Sequence edits to a minibinder for an Acidobacteriaceae anti-sigma factor antagonist

The target is an anti-sigma factor antagonist from Acidobacteriaceae, possibly a single domain of the protein. Its binding site is a mostly helical surface with a hydrophobic middle and polar edges. All structures and effects of edits are inferred from computational prediction, and none is measured.

Target sequence: MSNEPLTIETAEGSTEATRILTLAGPLILSNIFDLQEDLRNHPAPTTIIDLSQVPYMDSAGMGVLINFYVSCQKHGRRLIVVAPNYRVIELFRLTRVDTLITIAASLEEAKAL

Starting binder, 65 residues: VKKRKKSSSSSSSDEFAQKIIRIIIRIAREFARYARKSGLDSSIRKSLFSFLLYLFYNVIRALLD

Backbone model:
Amino acid sequence: MSNEPLTIETAEGSTEATRILTLAGPLILSNIFDLQEDLRNHPAPTTIIDLSQVPYMDSAGMGVLINFYVSCQKHGRRLIVVAPNYRVIELFRLTRVDTLITIAASLEEAKAL
Amino acid sequence: VKKRKKSSSSSSSDEFAQKIIRIIIRIAREFARYARKSGLDSSIRKSLFSFLLYLFYNVIRALLD
Repeated sequence: MSNEPLTIETAEGSTEATRILTLAGPLILSNIFDLQEDLRNHPAPTTIIDLSQVPYMDSAGMGVLINFYVSCQKHGRRLIVVAPNYRVIELFRLTRVDTLITIAASLEEAKAL
Repeated sequence: VKKRKKSSSSSSSDEFAQKIIRIIIRIAREFARYARKSGLDSSIRKSLFSFLLYLFYNVIRALLD
């Protein structure tokens, strides 16, 4: 096993139309297809992606996030990203993804939006 | 009168699309820097590039709809 695999845990807010994905592991080309398929197959009015256990990502991970964000914009859905670490935030800044995607510091904060 | 496919002063949709395109370009530049600096295997580089092109093509198509 090269680096860590990507684990995707999903939950729904109560009876809300909110879907919460808790990711553990890096978002990289070798493991990103499961996330792409999950997002494609389970659209929700609000999707919260918790990045608190994501140590880093590459351009494939960024690409999947942008692709999903644009799909959300097109269909009137929301994407909120939670707790990216310093390295991921710096990558978001370098690419200006931070000017598009809503970032919350915690799951509690994201749920209040 | 001002929202008709004129340059620069068009709609906020055009600004959004341009912003997304600039972000796509920045991500591509980050990939190019990483690939050059890391000495990635040619096969892995091609696979990642193809995947990015596929994703970005889909994004661009969505923006043009």

The binder's first helix lies against target Ile66, Tyr69, Val70 and the stretch from Leu94 to Leu100. Its second helix covers target Leu29, Ile32, Ala60, Val64 and Asn67. Each candidate carries two binder edits and is compared with the best design so far, initially the starting binder.

Candidate 1. The p.Glu30Leu/p.Leu48Lys edits leave predicted affinity about the same. Binder Leu30 touches target Leu94, as the glutamate does. Lys48 trades hydrophobic contact with target Leu29 and Ala60 for a salt bridge to target Asp58, possibly an even exchange. Neither edit is kept.

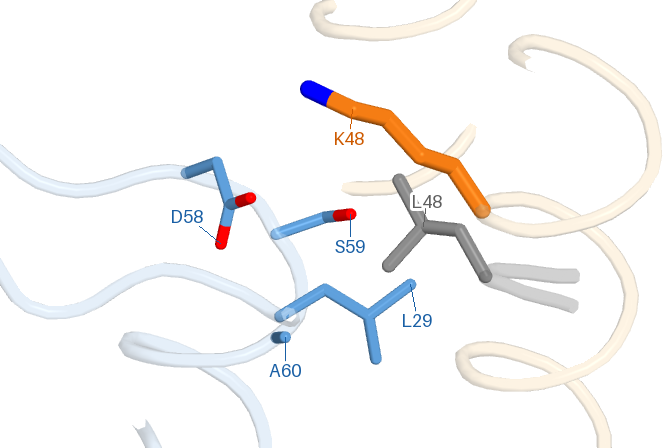
The p.Leu48Lys edit near target Leu29, Asp58 and Ala60, with the old side chain gray, the new one orange and target residues blue. In every panel, a dashed line is a polar contact in that particular model; the discussion ignores those that don't recur across predictions.

Candidate 2. Consider p.Ile20Lys/p.Leu55Asn. Predicted affinity falls sharply, and the binder cannot be placed reliably. Before the edits, binder Ile20 rests on target Tyr69, Val70 and Leu100, and Leu55 on target Gly63, Val64 and Asn67. A charge in the hydrophobic patch around position 20 is a plausible cause, though the shorter Asn55 may contribute. Both edits are dropped.

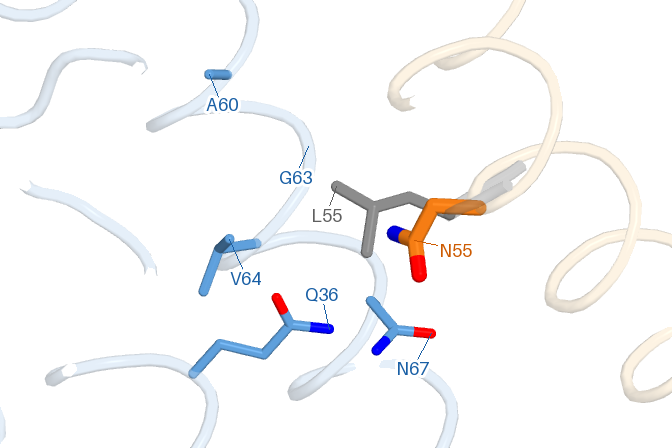
The p.Leu55Asn edit, laid onto the earlier design's pose, near target Gln36, Val64 and Asn67.

Candidate 3. After p.Phe31Trp/p.Phe56Val, the binder is predicted to hold the target more loosely. Binder Phe31 only grazes target Ser59, whereas Trp31 lies against Ser59 and Asp58. Val56 gives up the faint contact of Phe56 with target Gly63, and binder Val59 loses target Ile66. These small shifts do not clearly explain the decline, and the pair is discarded.

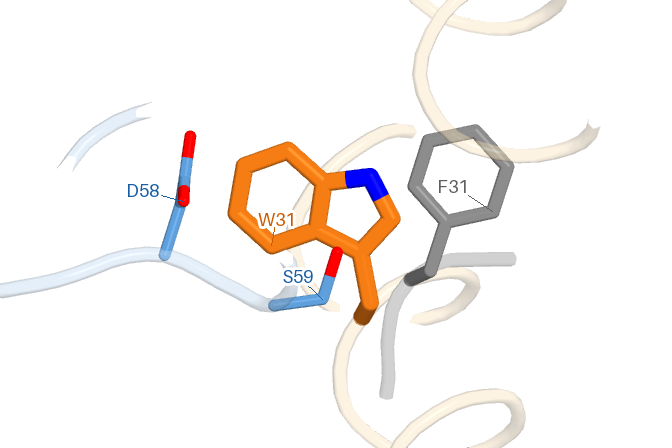
The p.Phe31Trp edit beside target Asp58 and Ser59.

Candidate 4. The p.Tyr34Glu/p.Leu55Glu edits greatly boost predicted affinity. Binder Tyr34 has no stable contact, but Glu34 hydrogen-bonds to the side chain and backbone of target Ser59, despite lying near the acidic Asp58. Glu55 replaces leucine's packing with hydrogen bonds to target Gln36 and Asn67. Both carboxylates find donors, which may explain the gain, although their shares cannot be separated. This becomes the best design so far.

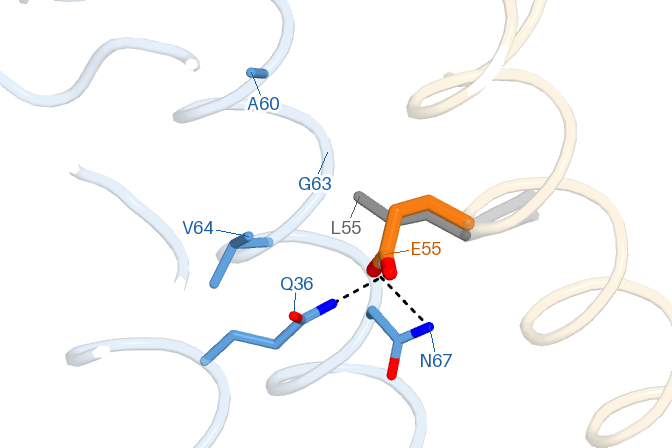
The p.Leu55Glu edit among target Gln36, Val64 and Asn67.

Candidate 5. With p.Ile23Trp/p.Phe51Tyr, predicted affinity is greatly lowered, and no dependable binding pose emerges. In the best design so far, binder Ile23 fits against target Ile66, Arg96 and Leu100, while Phe51 sits among target Leu29, Ile32, Phe33, Gln36, Ala60 and Val64. Tryptophan may be too bulky, or the tyrosine hydroxyl may be costly to bury. Neither edit is retained.

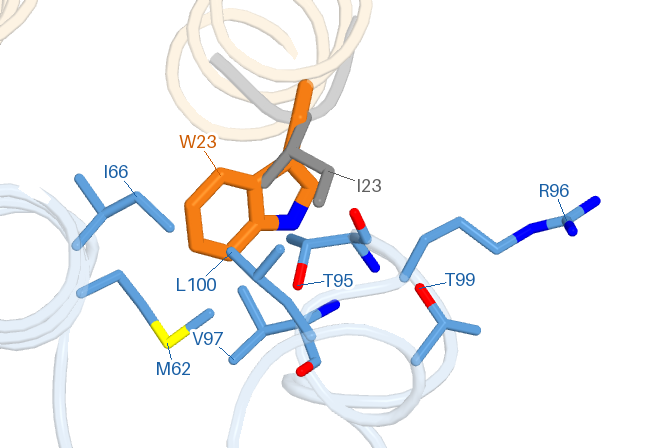
The p.Ile23Trp edit, laid onto the earlier design's pose, near target Ile66, Arg96 and Leu100.

Candidate 6. After p.Glu30Gln/p.Asn58Gly, the modelled binder holds on about as tightly as before. Binder Gln30 keeps target Leu91 but loses Leu94, and Gly58, like the asparagine, only brushes target Asn67. Binder Glu55 gains a salt bridge to target Arg40. The charge at position 30 appears dispensable, but the edits are not kept.

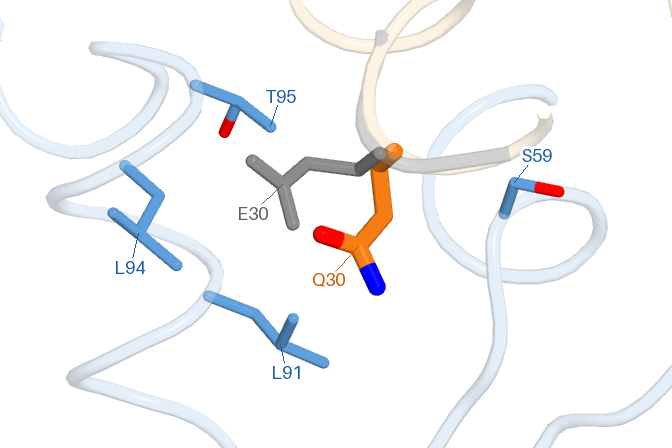
The p.Glu30Gln edit near target Leu91 and Leu94.

Candidate 7. The p.Ser47Arg/p.Leu64Ile edits spare predicted affinity. Binder Ser47 skims target Leu29, while the longer Arg47 reaches target Met1. Position 64 has no lasting contact with either side chain. Contact with the target's probably mobile terminus seems worth little, and the pair is set aside.

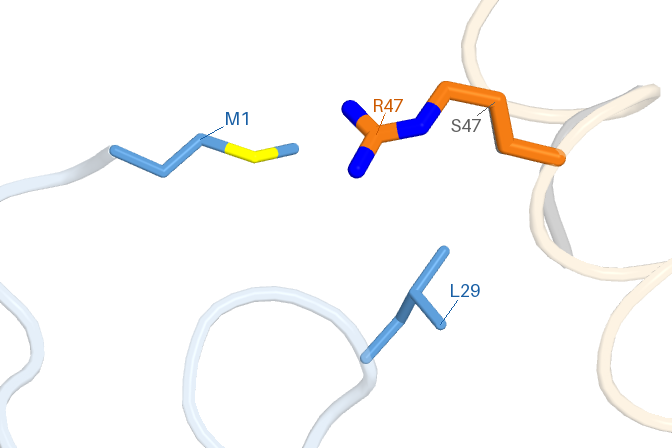
The p.Ser47Arg edit near target Met1 and Leu29.

Candidate 8. Consider p.Ile44Met/p.Leu48Gln. Predicted affinity is raised. Binder Met44 touches target Met1, as isoleucine does. Gln48 leaves target Ala60 but stays against Leu29 and adds hydrogen bonds to target Asp58 and Ser59. Glutamine's mix of methylenes and an amide plausibly suits this boundary between hydrophobic and polar surface, though Met44 may also help. Both edits enter the best design so far.

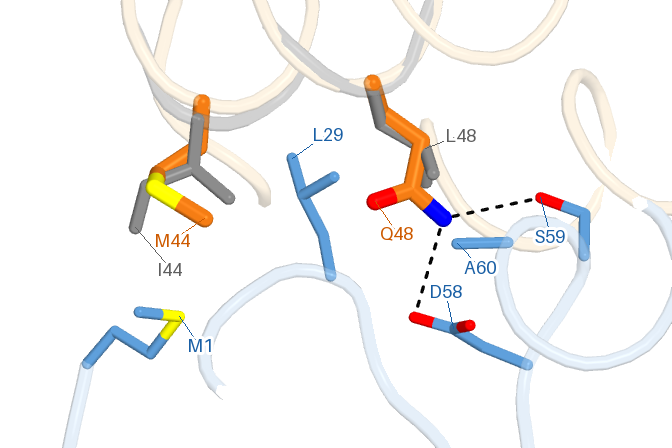
The p.Ile44Met/p.Leu48Gln edits near target Met1, Leu29, Asp58 and Ser59.

Candidate 9. After p.Ser47Thr/p.Ala62Lys, the predicted hold on the target is about the same. Binder Thr47 settles against target Leu29. Lys62 extends well beyond alanine, lying along target Val70, Ser71 and Lys74 and hydrogen-bonding to Asn67. Binder Glu55 loses its backbone hydrogen bond to target Asn67, which may offset these gains. The edits are not adopted.

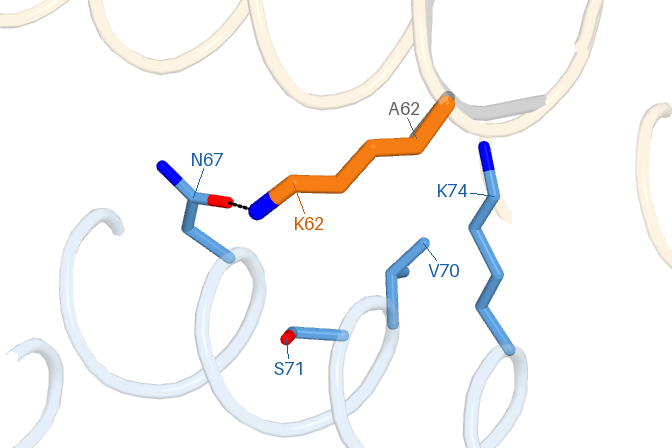
The p.Ala62Lys edit near target Asn67, Val70, Ser71 and Lys74.

Candidate 10. The p.Ile23Gln/p.Ala62Asp edits severely compromise predicted affinity. Binder Gln23 keeps isoleucine's neighbors and hydrogen-bonds to the backbone of target Thr95, while Asp62 forms a salt bridge with target Lys74. However, binder Lys19 and Arg26 lose their hydrogen bonds to the backbone of target Thr99 and Leu94, respectively. An amide in this hydrophobic site may unsettle the first helix, though Asp62 cannot be cleared. Both edits are rejected.

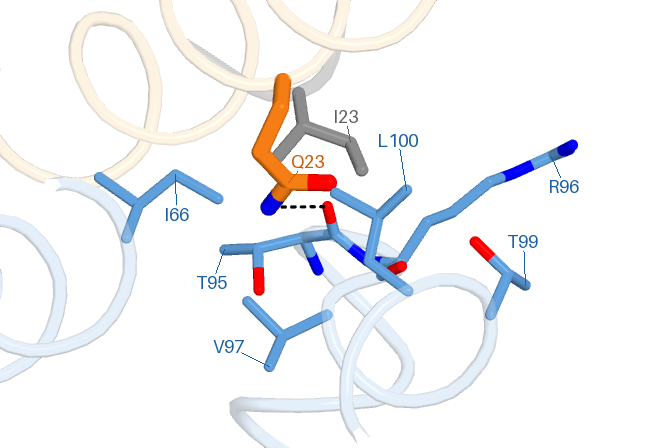
The p.Ile23Gln edit among target Ile66, Thr95, Arg96 and Leu100.

Candidate 11. With p.Ile20Val/p.Phe31Val, predicted affinity is greatly lowered. Binder Val20, one carbon smaller than isoleucine, keeps target Val70 and Leu100 but no longer reaches Tyr69. Val31 remains marginal to target Ser59, while binder Glu30 and Glu34 lose packing against target Leu94 and Ser59, respectively. Less complete packing along the first helix could account for the fall. The pair is dropped.

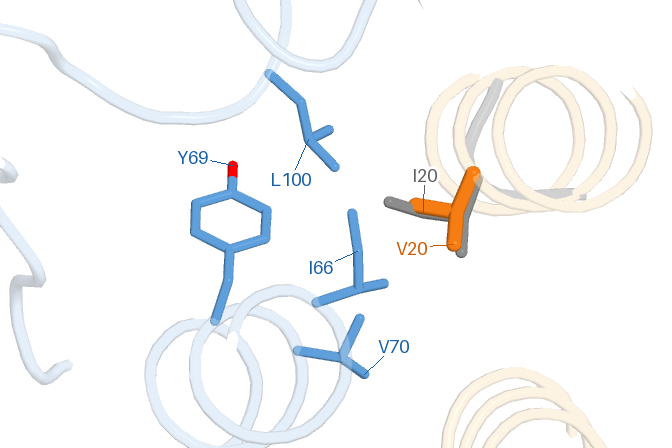
The p.Ile20Val edit near target Tyr69, Val70 and Leu100.

Candidate 12. After p.Asn58Gln/p.Ala62Tyr, the binder is expected to hold on about as tightly as the best design so far. Binder Gln58 reaches far enough to hydrogen-bond to target Asn67, and Tyr62 covers target Val70, Ser71 and Lys74, where alanine makes little contact. As in candidate 9, added contact at this edge brings no evident benefit. Neither edit is kept.

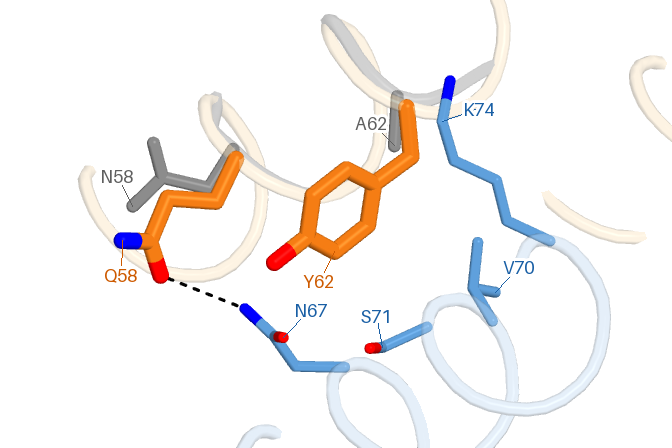
The p.Asn58Gln/p.Ala62Tyr edits near target Asn67, Val70, Ser71 and Lys74.

Candidate 13. The p.Gln48Thr/p.Leu52His edits compromise predicted affinity. Binder Thr48 still touches target Leu29 but lacks glutamine's hydrogen bonds to Asp58 and Ser59, probably because it is too short. His52 keeps leucine's contact with target Ser59 and adds a hydrogen bond to it, while binder Phe51 loses target Gln36. The result is consistent with a need for reach at position 48, but does not isolate it. Both edits are discarded.

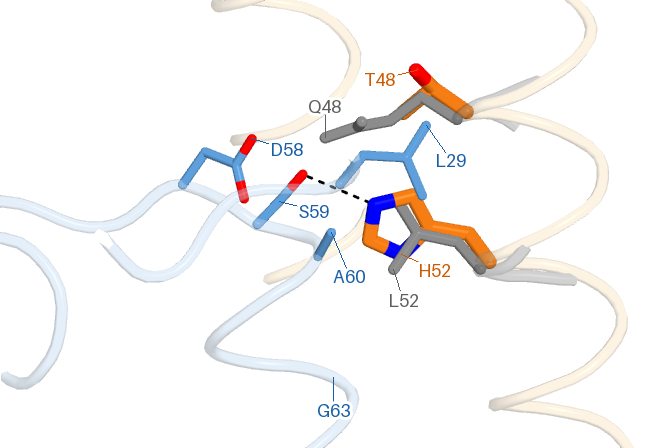
The p.Gln48Thr/p.Leu52His edits near target Leu29, Asp58 and Ser59.

Candidate 14. Consider p.Glu30Ile/p.Phe51His. Predicted affinity drops steeply. Binder Ile30 keeps target Leu94 and exchanges Leu91 for Thr95. His51 retains target Leu29, Phe33 and Ala60 but loses Ile32, Gln36 and Val64. Since position 30 tolerates leucine and glutamine in other candidates, the smaller, more polar ring at 51 is the likelier cause. The edits are not retained.

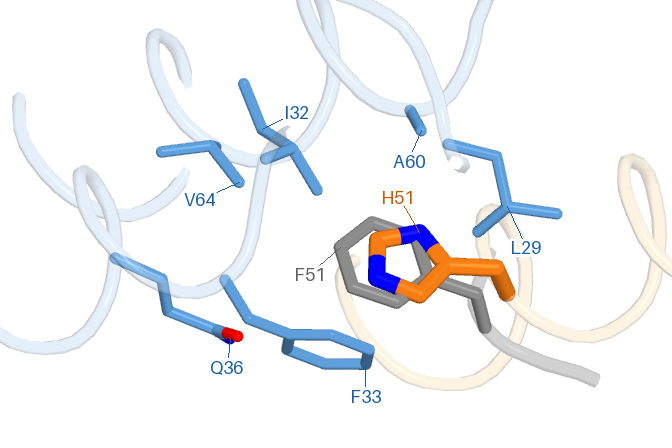
The p.Phe51His edit among target Leu29, Ile32, Phe33 and Val64.

Candidate 15. After p.Ile20Leu/p.Ile23Ala, the modelled binder holds the target more loosely. Binder Leu20 keeps target Val70 but moves from Tyr69 and Leu100 to Ile66. Ala23 gives up isoleucine's packing and only skims target Thr95, Val97 and Leu100, and binder Lys19 detaches from target Thr99. Both replacements are nonpolar, suggesting that size and shape matter here too. The pair is rejected.

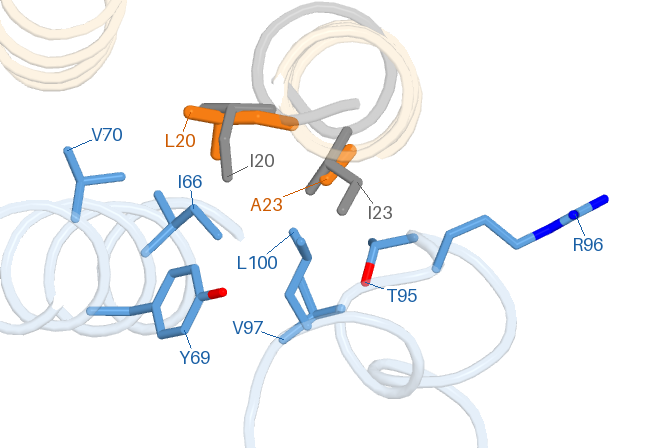
The p.Ile20Leu/p.Ile23Ala edits near target Ile66, Tyr69, Val70 and Leu100.

Candidate 16. The p.Arg22Asp/p.Ser47Arg edits leave predicted affinity essentially unchanged. Binder Arg22 has no stable contact, and Asp22 only grazes target Arg96 despite their opposite charges. Arg47, like serine, brushes target Leu29. Binder Arg26 loses its hydrogen bond to the backbone of target Leu94 without evident cost. Neither edit is adopted.

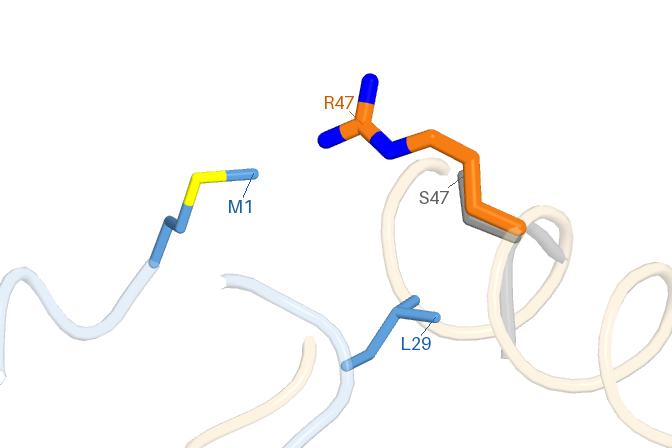
The p.Ser47Arg edit near target Met1 and Leu29.

Candidate 17. With p.Asp41Ser/p.Asp65Asn, predicted affinity is neither raised nor lowered. Binder position 41 sits in a loop and stays off the target. Asp65, which pairs with target Lys74 in the starting binder, is only in faint contact with it in the best design so far, as is Asn65. Neither charge seems important, and the edits are not kept.

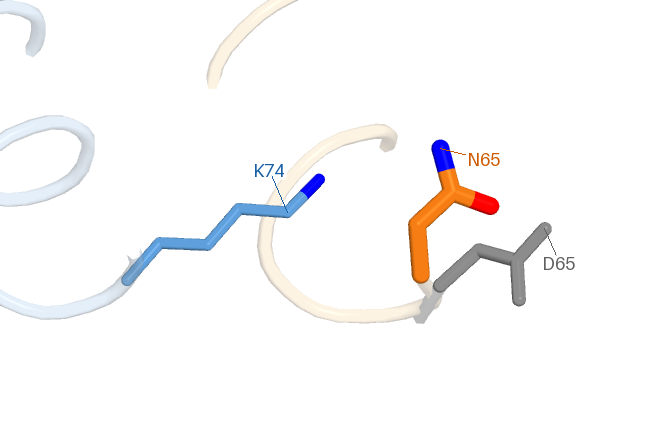
The p.Asp65Asn edit beside target Lys74.

The best design overall is candidate 8, carrying p.Tyr34Glu/p.Ile44Met/p.Leu48Gln/p.Leu55Glu. Its interface is modelled with confidence, and its predicted affinity is far above that of the starting binder.

Final sequence: VKKRKKSSSSSSSDEFAQKIIRIIIRIAREFAREARKSGLDSSMRKSQFSFLLYEFYNVIRALLD

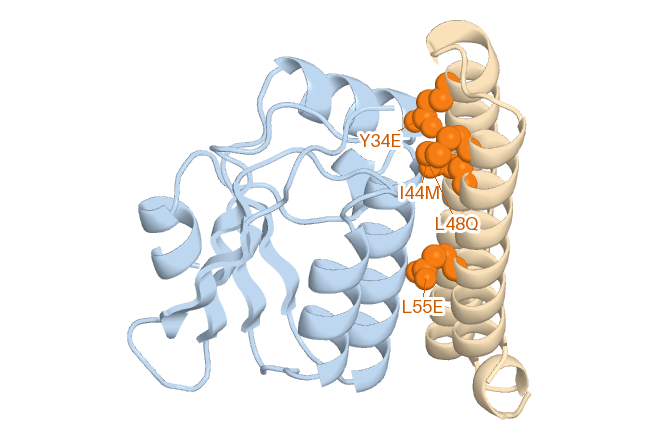
The whole final complex, with the target pale blue, the binder pale orange and side chains that differ from the start as orange spheres.

For this target, the predictions favor closely fitted hydrophobic side chains surrounded by hydrogen bonds. Binder Ile20 and Ile23 cover the patch around target Ile66, Tyr69, Val70 and Leu100, and Phe51 occupies the one around target Leu29, Ile32, Phe33 and Val64. Every candidate that alters one of these three is predicted to bind more weakly, although no edit is tested alone. Alongside them, binder Phe16, Lys19, Arg26 and Ile27 make further contacts, but are never varied.

At the polar sites, the predictions favor long side chains that reach a partner: binder Glu34 for target Ser59, Gln48 for target Asp58 and Ser59, and Glu55 for target Gln36 and Asn67. Extra contacts from binder positions 47, 58 and 62 bring no predicted gain, and a new salt bridge is no guarantee of one. The changes to avoid are polar or reshaped side chains at binder positions 20, 23 and 51 and, less certainly, short side chains at 48 and 55 or replacement of Phe31.